The target was a bacterial type II secretion system protein E domain-containing protein, represented by a sequence that may be a single domain of it. The binder was a 122-residue nanobody, numbered sequentially along its chain rather than by an antibody scheme.

Target sequence: MDIDEFVALSVKHNASDLHLCTGQRPMLRIDGELRGVAEAESVAPAQMATWCEALLTQEQRQQLQQNGQLDLALALAGGIRLRANFFLQNGGLSVALRRIASACPTLAELGTPEIVPAL

Starting nanobody: QVQLQESGGGLVQAGDSLRLSCTTSGSVFRFFTMGWFRQAPGEEREFGASIDPDGSTNYADSVKGRFTISRDNAKNTVYLQMNSLKAEDTAVYYCAAQLWRRGSGASGYTYWGQGTQVTVSS

Structure prediction before any mutation:
């Protein structure tokens, strides 16, 4: 199962988080509860490396190697946004993907009330 | 495993219509943006049309008004209705899928079919 399929499953189940850790089964957080992805095997180091190449530019991979972690925003073609955190640990590379809410500016944040009082 | 297979290509006359189909093997098809690309001999793959999970569509200027992309999530199928075909529409047509927002070009798409030949004779 490719990383795109795991991400799509997380959307299908309305999960808040997807955890992909080298040496562990993929995990979803659904309604606050962690659940293993059915029929998924533990993530092999080679599989994780393939997923990093699929998600990250060469420059981003260099940043991850240099800093031991990388944090970025990703968007699905359908408009859902994710926060991805990649980090190196003793057992290998891990990635946590968290679904983020779309943030819209409020009228106060846009400063609209300052204009309105001119009435 | 996402796998794509095109069908419906063939030889037609200029002015004719043709409908291409692309079936997918994944259980998560409805979350992907689906696209049709085409490649004439000696040329690079060219964007034709796309349809998002919410049904929003995008078309290349060269096909706008003549081609219509649609999807049937229950059948895991995307269609390309091609009307008013011209000789310059002769190409191999590829179905493609992407999950991530990476632009409309071919480099943004992760999964590809084998292609189906469309030949338009004058």
């Amino acid at each position: 199962m490719d990383i795109d399929e795991f991400v799509a499953l997380s959307v299908k189940h309305n999960a808040s988080d997807l955890h992909l850790c080298t040496g562990q089964r993929p995990m979803l957080r659904i309604d606050g509860e962690l659940r293993g992805v059915a029929e998924a095997e533990s993530v092999a180091p080679a599989q994780m490396a393939t997923w990093c190449e699929a998600l990250l530019t060469q420059e981003q991979r260099q940043q991850l190697q240099q800093n031991g972690q990388l944090d970025l925003a990703l968007a699905l073609a359908g408009g859902i946004r994710l926060r991805a955190n990649f980090f190196l640990q003793n057992g290998g590379l891990s990635v946590a993907l968290r679904r983020i809410a779309s943030a819209c500016p409020t009228l106060a944040e846009l400063g609209t009330p300052e204009i309105v009082p001119a009435l | 495993q996402v796998q794509l297979q095109e069908s419906g290509g063939g030889l037609v006359q200029a002015g004719d219509s043709l409908r291409l189909s692309c079936t997918t093997s994944g259980s998560v098809f409805r979350f992907f943006t689906m696209g049709w690309f085409r490649q004439a001999p000696g040329e690079e793959r060219e964007f034709g049309a796309s349809i998002d999970p919410d049904g929003s569509t995008n078309y290349a200027d060269s096909v706008k008004g003549r081609f219509t992309i649609s999807r049937d999530n229950a059948k895991n199928t995307v269609y390309l209705q091609m009307n008013s075909l011209k000789a310059e529409d002769t190409a191999v047509y590829y179905c493609a899928a992407q999950l991530w927002r990476r632009g409309s070009g071919a480099s943004g798409y992760t999964y590809w079919g084998q292609g189906t030949q469309v030949t338009v004779s004058s």

The site comprised the target's N-terminal residues and first helix (Met1 to Lys12), a second helical patch (Ala54 and Leu55), and a strand running into a loop (Leu74 to Gly78), together with Leu82. It combined acidic groups at Asp2, Asp4 and Glu5 with a largely aliphatic surface. All structures and binding outcomes were computed, and none was measured in an assay. Each round was compared with the parent, the best design up to that point.

## Round 1: Pro53Ser/Thr110His

Pro53Ser/Thr110His was predicted to compromise binding severely. In the parent, Pro53 of CDR2 rested on target Gly78, while Thr110 of CDR3 only grazed target Asp4. The variant could not be placed reliably on the target, so its contacts offered no explanation. The starting design remained the parent.

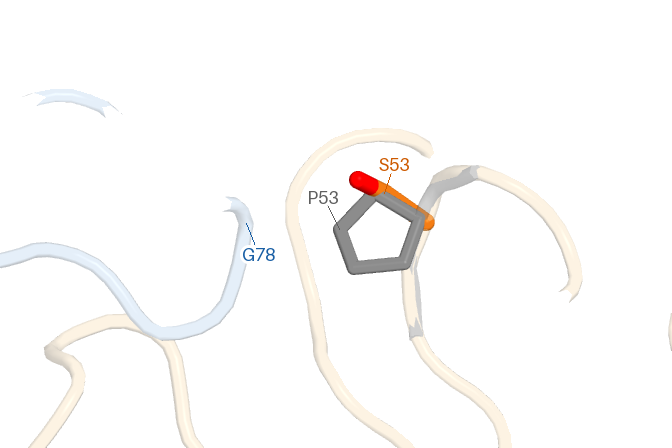
Pro53Ser near target Gly78, overlaid on the parent's pose, with the old side chain gray, the new one orange and target residues blue. Each close-up shows one of several predicted models, with close polar atoms joined by dashes; the text follows the consensus of the predictions, so the two can differ.

## Round 2: Trp100Phe/Arg101Leu

Trp100Phe/Arg101Leu, both in CDR3, made predicted binding stronger. Trp100 had hydrogen-bonded to target Asp4 and lain against Val7, Leu55, Leu74, Leu76 and Leu82. Phe100 gave up the hydrogen bond and Leu82 but still occupied this hydrophobic pocket. Leu101 kept the backbone hydrogen bond to target Ala75 and extended its packing to Leu76 and Ala77, although binder Leu99 lost its backbone bond to Ala77.

Nonpolar side chains plausibly suited this surface, but neither substitution could be credited alone. The variant became the parent.

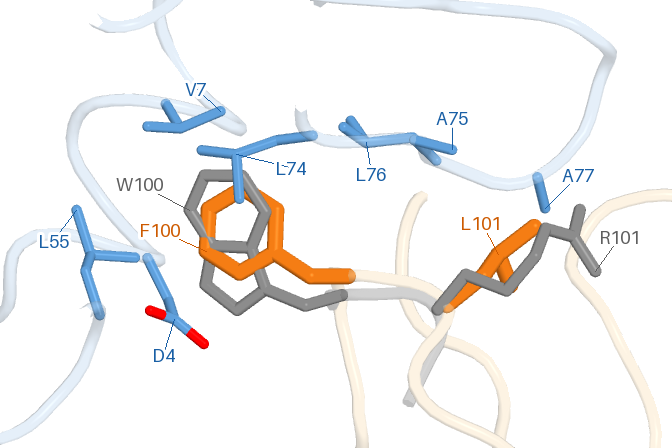
Trp100Phe/Arg101Leu with target Asp4, Val7, Leu55 and Leu74 to Ala77.

## Round 3: Phe100Tyr/Arg102Ile

The Phe100Tyr/Arg102Ile variant's predicted engagement with the target faded sharply. The pair added a hydroxyl to the ring in the hydrophobic pocket and removed the CDR3 arginine that had hydrogen-bonded to the backbone of target Ala54. Either might have been costly, but no dependable complex emerged to distinguish them. The parent was kept.

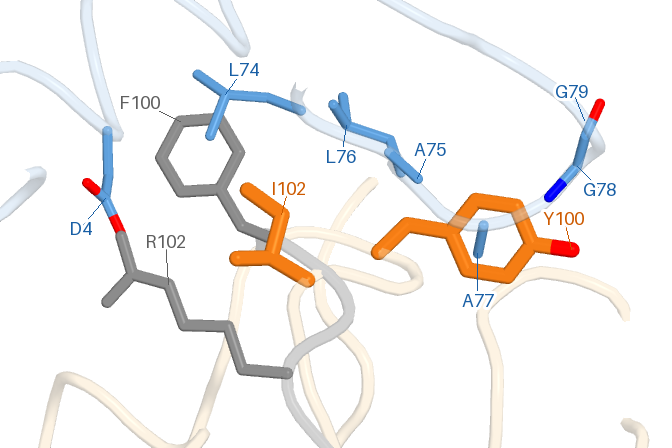
Phe100Tyr/Arg102Ile overlaid on the parent's pose, with target Asp4 and Leu74 to Gly79.

## Round 4: Phe31Trp/Tyr111Val

The Phe31Trp/Tyr111Val variant was predicted to bind far less tightly than the parent and was discarded. Phe31 of CDR1 had lain along target Ala8, Val11 and Lys12, and Tyr111 of CDR3 had hydrogen-bonded to target Asp2 while contacting Asp4. Tryptophan may have been too bulky for the helix face, and valine had no side-chain donor for Asp2. Without a reliable pose, both remained inferences.

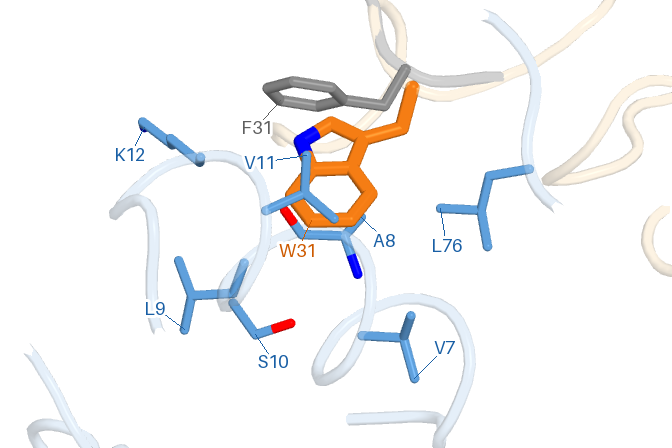
Phe31Trp overlaid on the parent's pose, with target Val7 to Lys12 and Leu76.

## Round 5: Leu99Asn/Tyr111Glu

Carrying Leu99Asn/Tyr111Glu, the binder was greatly impaired in predicted binding. Leu99 of CDR3 had nestled among target Asp4, Val7, Ala8 and Leu76. Asparagine brought a polar amide to that mostly nonpolar spot, and glutamate put negative charge at the position facing target Asp2 and Asp4. Both appeared chemically mismatched, though the variant's placement was too uncertain to confirm this. The parent stood.

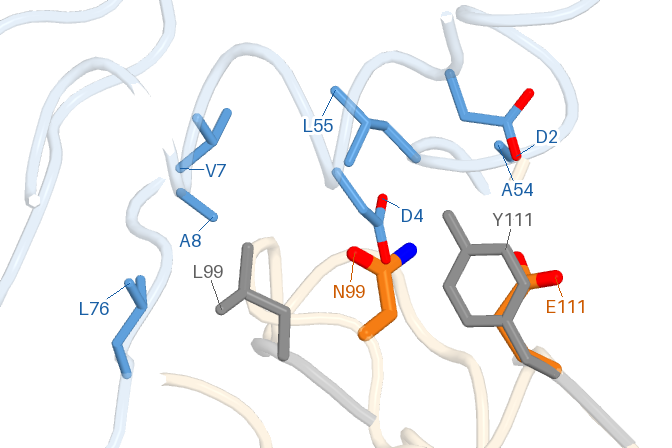
Leu99Asn/Tyr111Glu overlaid on the parent's pose, with target Asp2, Asp4, Val7, Ala8 and Leu76.

## Round 6: Thr33Trp/Leu101Phe

With Thr33Trp/Leu101Phe, binding was expected to be badly compromised. Thr33 of CDR1 had only brushed target Ala77, while Leu101 had covered Ala75 to Ala77. Two aromatic rings beside the same short stretch may have crowded it, but no trustworthy pose was obtained. Neither substitution was retained.

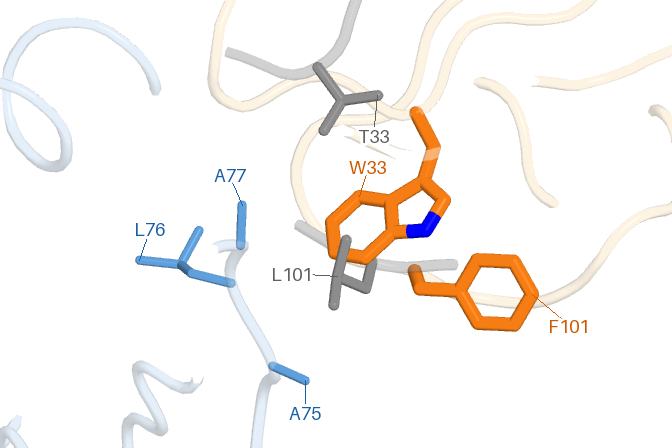
Thr33Trp/Leu101Phe with target Ala75, Leu76 and Ala77.

## Round 7: Leu99Glu/Leu101Phe

Leu99Glu/Leu101Phe made predicted binding much weaker, again without a well-defined complex. Glutamate introduced a charge where leucine had met target Val7 and Leu76, close to the like charge of Asp4. Phe101 was shared with the previous round and could also have contributed. The parent was unchanged.

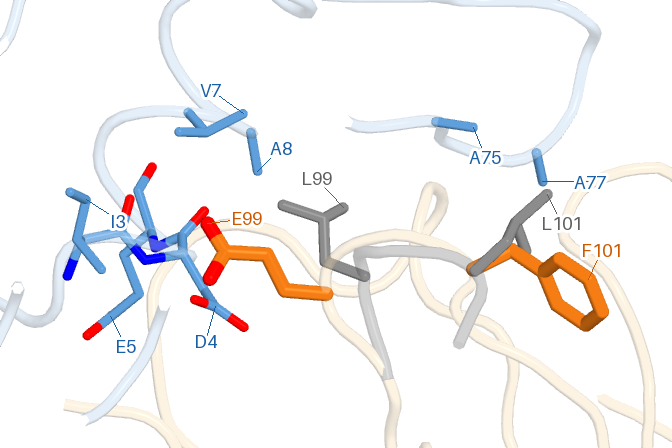
Leu99Glu/Leu101Phe overlaid on the parent's pose, with target Asp4, Val7, Ala8, Ala75 and Ala77.

## Round 8: Val28Phe/Thr33Arg

The Val28Phe/Thr33Arg variant's predicted engagement with the target intensified. In CDR1, Val28 had touched target Glu5 and Ala8, and the larger Phe28 reached Met1 and Leu9 as well. Arg33, like threonine, only skimmed target Ala77. Elsewhere, binder Pro53 regained its contact with Gly78, and Leu99 recovered its backbone bond to Ala77 while leaving Ala8.

Broader hydrophobic coverage of the first helix was the likeliest explanation, although Phe28 was not tested alone. Both substitutions were carried forward.

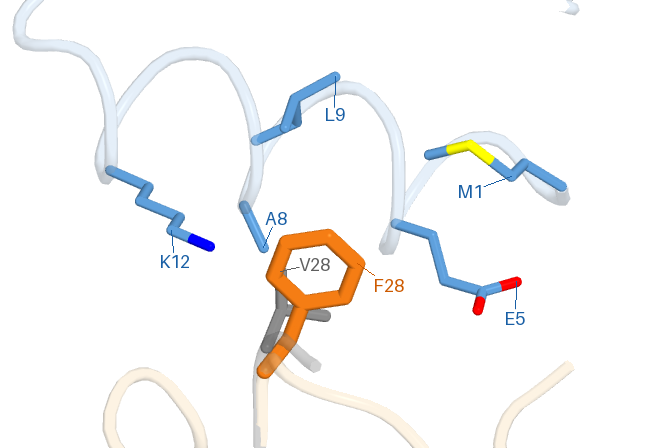
Val28Phe with target Met1, Glu5, Ala8, Leu9 and Lys12.

## Round 9: Phe31Tyr/Leu101Asp

The Phe31Tyr/Leu101Asp variant was predicted to bind more tightly than the parent. Tyr31 stayed on target Val11 and Lys12 but lost Ala8. Asp101 retained the backbone bond and packing with target Ala75, while relinquishing Leu76 and Ala77. Binder Arg33 now settled against Ala77.

These contacts did not readily explain the gain, but they suggested that position 101 need not be hydrophobic. The variant became the parent.

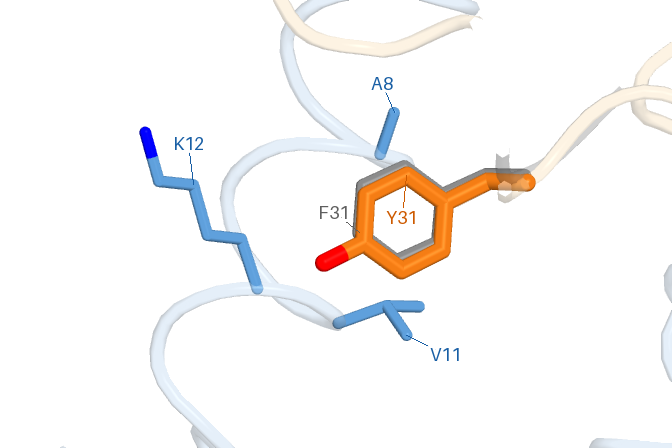
Phe31Tyr with target Ala8, Val11 and Lys12.

## Round 10: Phe100Tyr/Tyr111Arg

Carrying Phe100Tyr/Tyr111Arg, the binder was impaired in predicted binding. Tyr100 formed a hydrogen bond to target Asp4 but lost Val7 and Leu74, and binder Leu99 lost Leu76. Arg111 replaced the tyrosine's hydrogen bond and packing with salt bridges to target Asp2 and Asp4. The new polar interactions apparently did not repay the lost hydrophobic contact, perhaps because exposed charges are already well satisfied by water. The parent was retained.

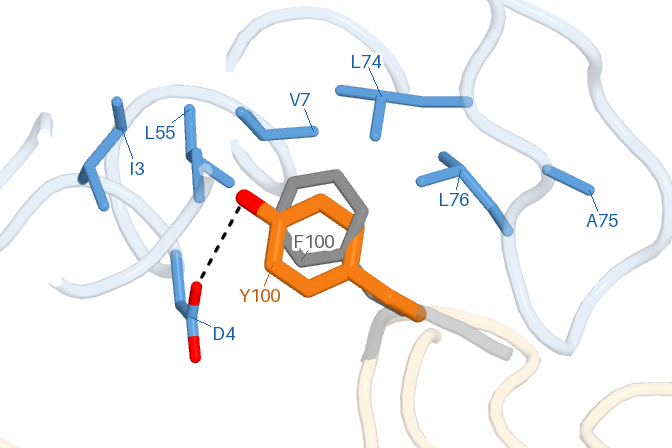
Phe100Tyr with target Asp4, Val7, Leu55 and Leu74 to Leu76.

## Round 11: Arg102Tyr/Tyr111Phe

Arg102Tyr/Tyr111Phe was expected to compromise binding. Tyr102 hardly reached target Ala54 and Leu55, and the arginine's bond to the Ala54 backbone disappeared. Phe111 lay against target Asp2, Asp4 and Glu5 but lacked the hydroxyl that had bonded to Asp2. Binder Phe28 also lost Met1. The missing side-chain hydrogen bonds probably outweighed a new backbone bond from binder Val2 to Glu5, and the pair was dropped.

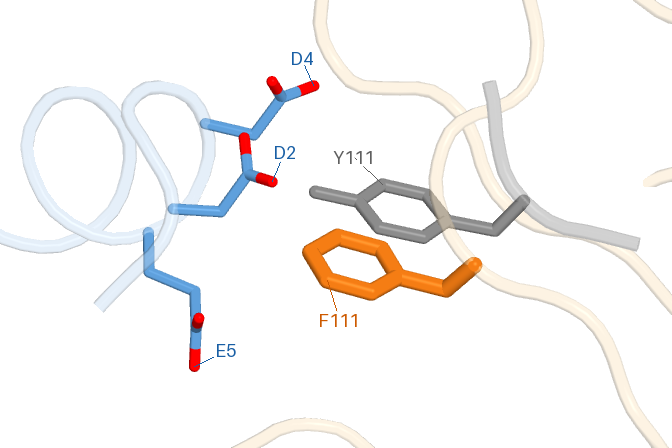
Tyr111Phe with target Asp2, Asp4 and Glu5.

## Round 12: Phe28Thr/Asp101Gly

Phe28Thr/Asp101Gly made predicted binding far weaker. Thr28 touched only target Ala8, abandoning Met1, Glu5 and Leu9. Gly101 preserved the backbone bond to target Ala75 but no longer packed against it, and may have made CDR3 more flexible. The result agreed with round 8 in suggesting a benefit from a large hydrophobic residue at position 28, though glycine could have shared the cost. The parent stood.

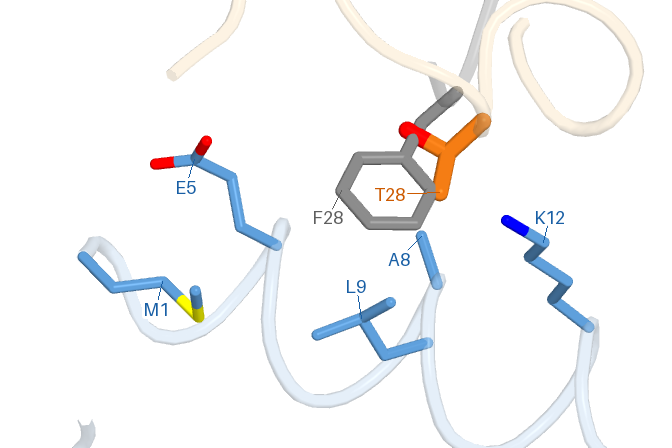
Phe28Thr with target Met1, Glu5, Ala8, Leu9 and Lys12.

## Round 13: Arg33Phe/Phe100Leu

The Arg33Phe/Phe100Leu variant's predicted engagement with the target fell steeply. Arg33 had rested on target Ala77, and Phe100 had spanned the pocket from Asp4 and Val7 to Leu55, Leu74 and Leu76. No credible pose was found. As in round 6, an aromatic ring at position 33 may have fitted poorly, while leucine may have underfilled the pocket. Neither was kept.

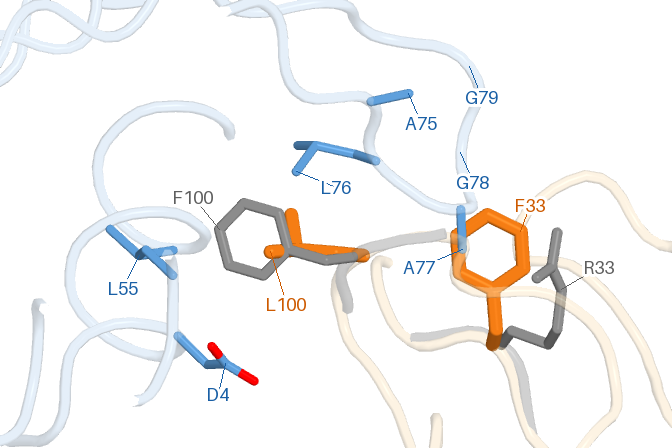
Arg33Phe/Phe100Leu overlaid on the parent's pose, with target Asp4, Leu55 and Ala75 to Gly79.

## Round 14: Leu99Ile/Phe100Leu

The Leu99Ile/Phe100Leu variant was predicted to bind less tightly than the parent. Ile99 kept the backbone bond to target Ala77 but exchanged Leu76 for Ala8. Leu100 held only target Leu74 and Leu76, losing Asp4, Val7 and Leu55. Both replacements were hydrophobic, so size and shape appeared to matter in addition to polarity. The parent was kept.

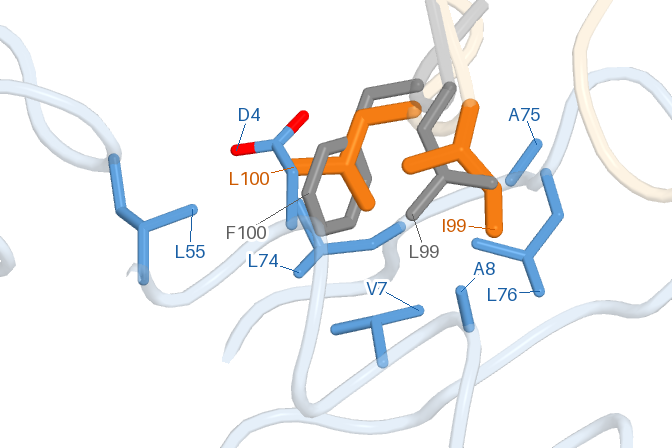
Leu99Ile/Phe100Leu with target Asp4, Val7, Ala8, Leu55 and Leu74 to Leu76.

## Round 15: Asp52Gln/Gln98Val

Carrying Asp52Gln/Gln98Val, the binder had weaker predicted binding and was set aside. Position 52 in CDR2 and position 98 in CDR3 were only marginally in contact with target Ala77, both before and after. Binder Arg33 lost Ala77 and Phe100 lost Asp4, while Tyr111 gained a hydrogen bond to Asp4. Direct contacts did not explain the outcome, which may have reflected altered support for the binding loops.

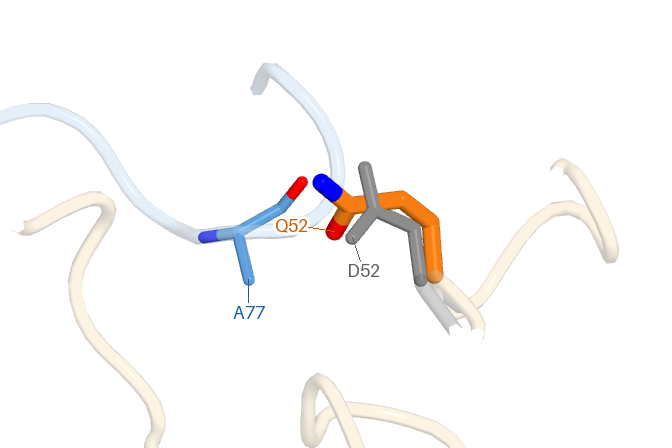
Asp52Gln with target Ala77.

## Round 16: Pro53Ala/Tyr111Asn

With Pro53Ala/Tyr111Asn, binding was predicted to be compromised. Pro53 had leaned on target Ala77 and Gly78, whereas alanine made no lasting contact. Asn111 only grazed target Asp4 and lost the bond to Asp2. Other contacts shifted, including a new hydrogen bond from binder Arg33 to the Ala77 backbone. Both smaller side chains seemed to fall short of their partners, and the parent was retained.

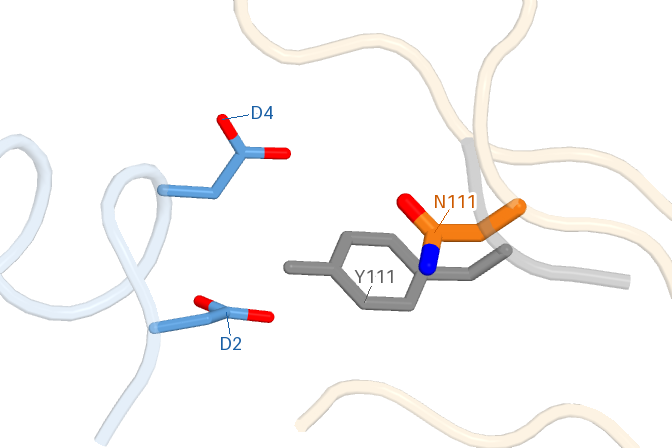
Tyr111Asn with target Asp2 and Asp4.

## Round 17: Asp101Lys/Arg102Asn

Asp101Lys/Arg102Asn made predicted binding weaker. Lys101 kept the backbone bond to target Ala75 and added contact with Leu76 and Ala77, but binder Arg33 lost Ala77 and Leu99 lost Leu76. Asn102 made no persistent contact, probably being too short to reach the Ala54 backbone. As in round 9, wider packing at position 101 did not track with the outcome. The parent stood.

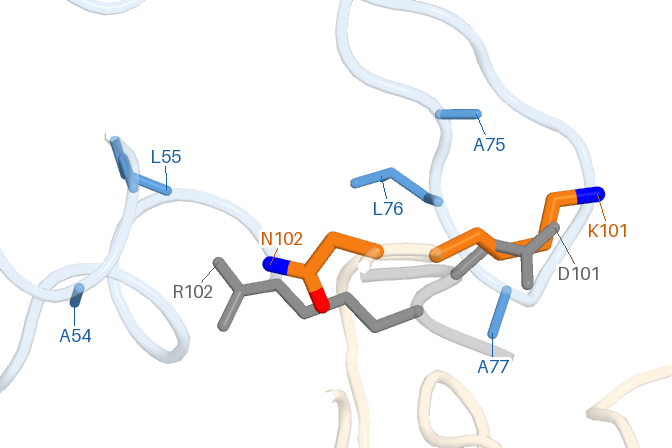
Asp101Lys/Arg102Asn with target Ala54, Leu55 and Ala75 to Ala77.

## Round 18: Arg102Ile/Tyr111Gly

The Arg102Ile/Tyr111Gly variant's predicted engagement with the target faded. Ile102 traded the hydrogen bond to target Ala54 for nonpolar contact with Leu55, and Gly111 lost touch with Asp2 and Asp4. Binder Phe32 gained contact with Asp4, but this apparently did not compensate. The variant was not adopted.

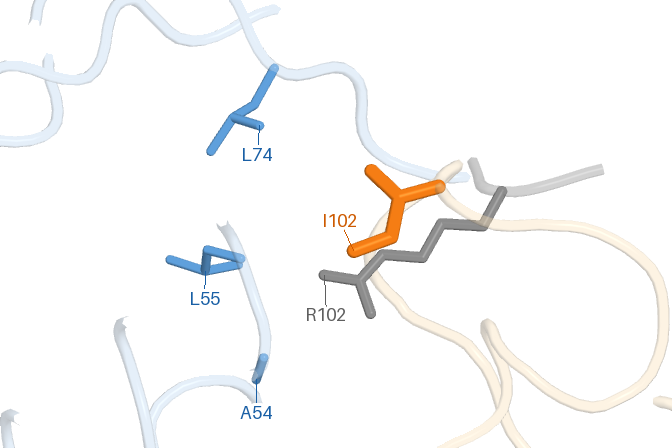
Arg102Ile with target Ala54, Leu55 and Leu74.

## The resulting design

The best design was the round 9 variant, which differed from the start by Val28Phe/Phe31Tyr/Thr33Arg/Trp100Phe/Arg101Asp. It was predicted to bind far better than the starting nanobody, with a confidently modelled interface.

Final sequence: QVQLQESGGGLVQAGDSLRLSCTTSGSFFRYFRMGWFRQAPGEEREFGASIDPDGSTNYADSVKGRFTISRDNAKNTVYLQMNSLKAEDTAVYYCAAQLFDRGSGASGYTYWGQGTQVTVSS

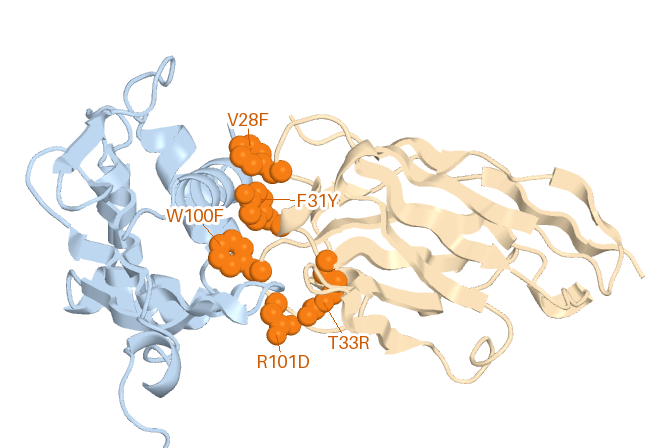
The final complex, with the target pale blue, the binder pale orange and side chains that differ from the start as orange spheres.

## What the predictions favored

Because substitutions came in pairs, preferences at single positions remained inferences. The predictions favored a hydrophobic CDR3 core, with binder Leu99 against target Val7 and Leu76, and Phe100 in the pocket lined by Val7, Leu55, Leu74 and Leu76. Backbone hydrogen bonds from positions 99 and 101 secured this segment to target Ala77 and Ala75. Position 101 accommodated leucine or aspartate, suggesting that its backbone bond mattered more than broad side-chain packing.

Along the target's first helix, the predictions favored a large nonpolar ring at binder position 28 to reach Met1 and Leu9, and tyrosine at 31 against Val11 and Lys12. Binder Arg33 and Pro53 covered the target's Ala77 and Gly78 loop. At the edges, long hydrogen-bond donors were preferred: Arg102 for the Ala54 backbone, and Tyr111, whose ring also lay against the acidic patch, for Asp2.

Changes to avoid, judged by the variants that carried them, were polar or β-branched residues at 99, tyrosine or leucine at 100, phenylalanine or glycine at 101, aromatic rings at 33, and smaller residues at 28, 53, 102 or 111. Added salt bridges or hydrogen bonds did not improve predicted binding when hydrophobic contact in the pocket was lost with them.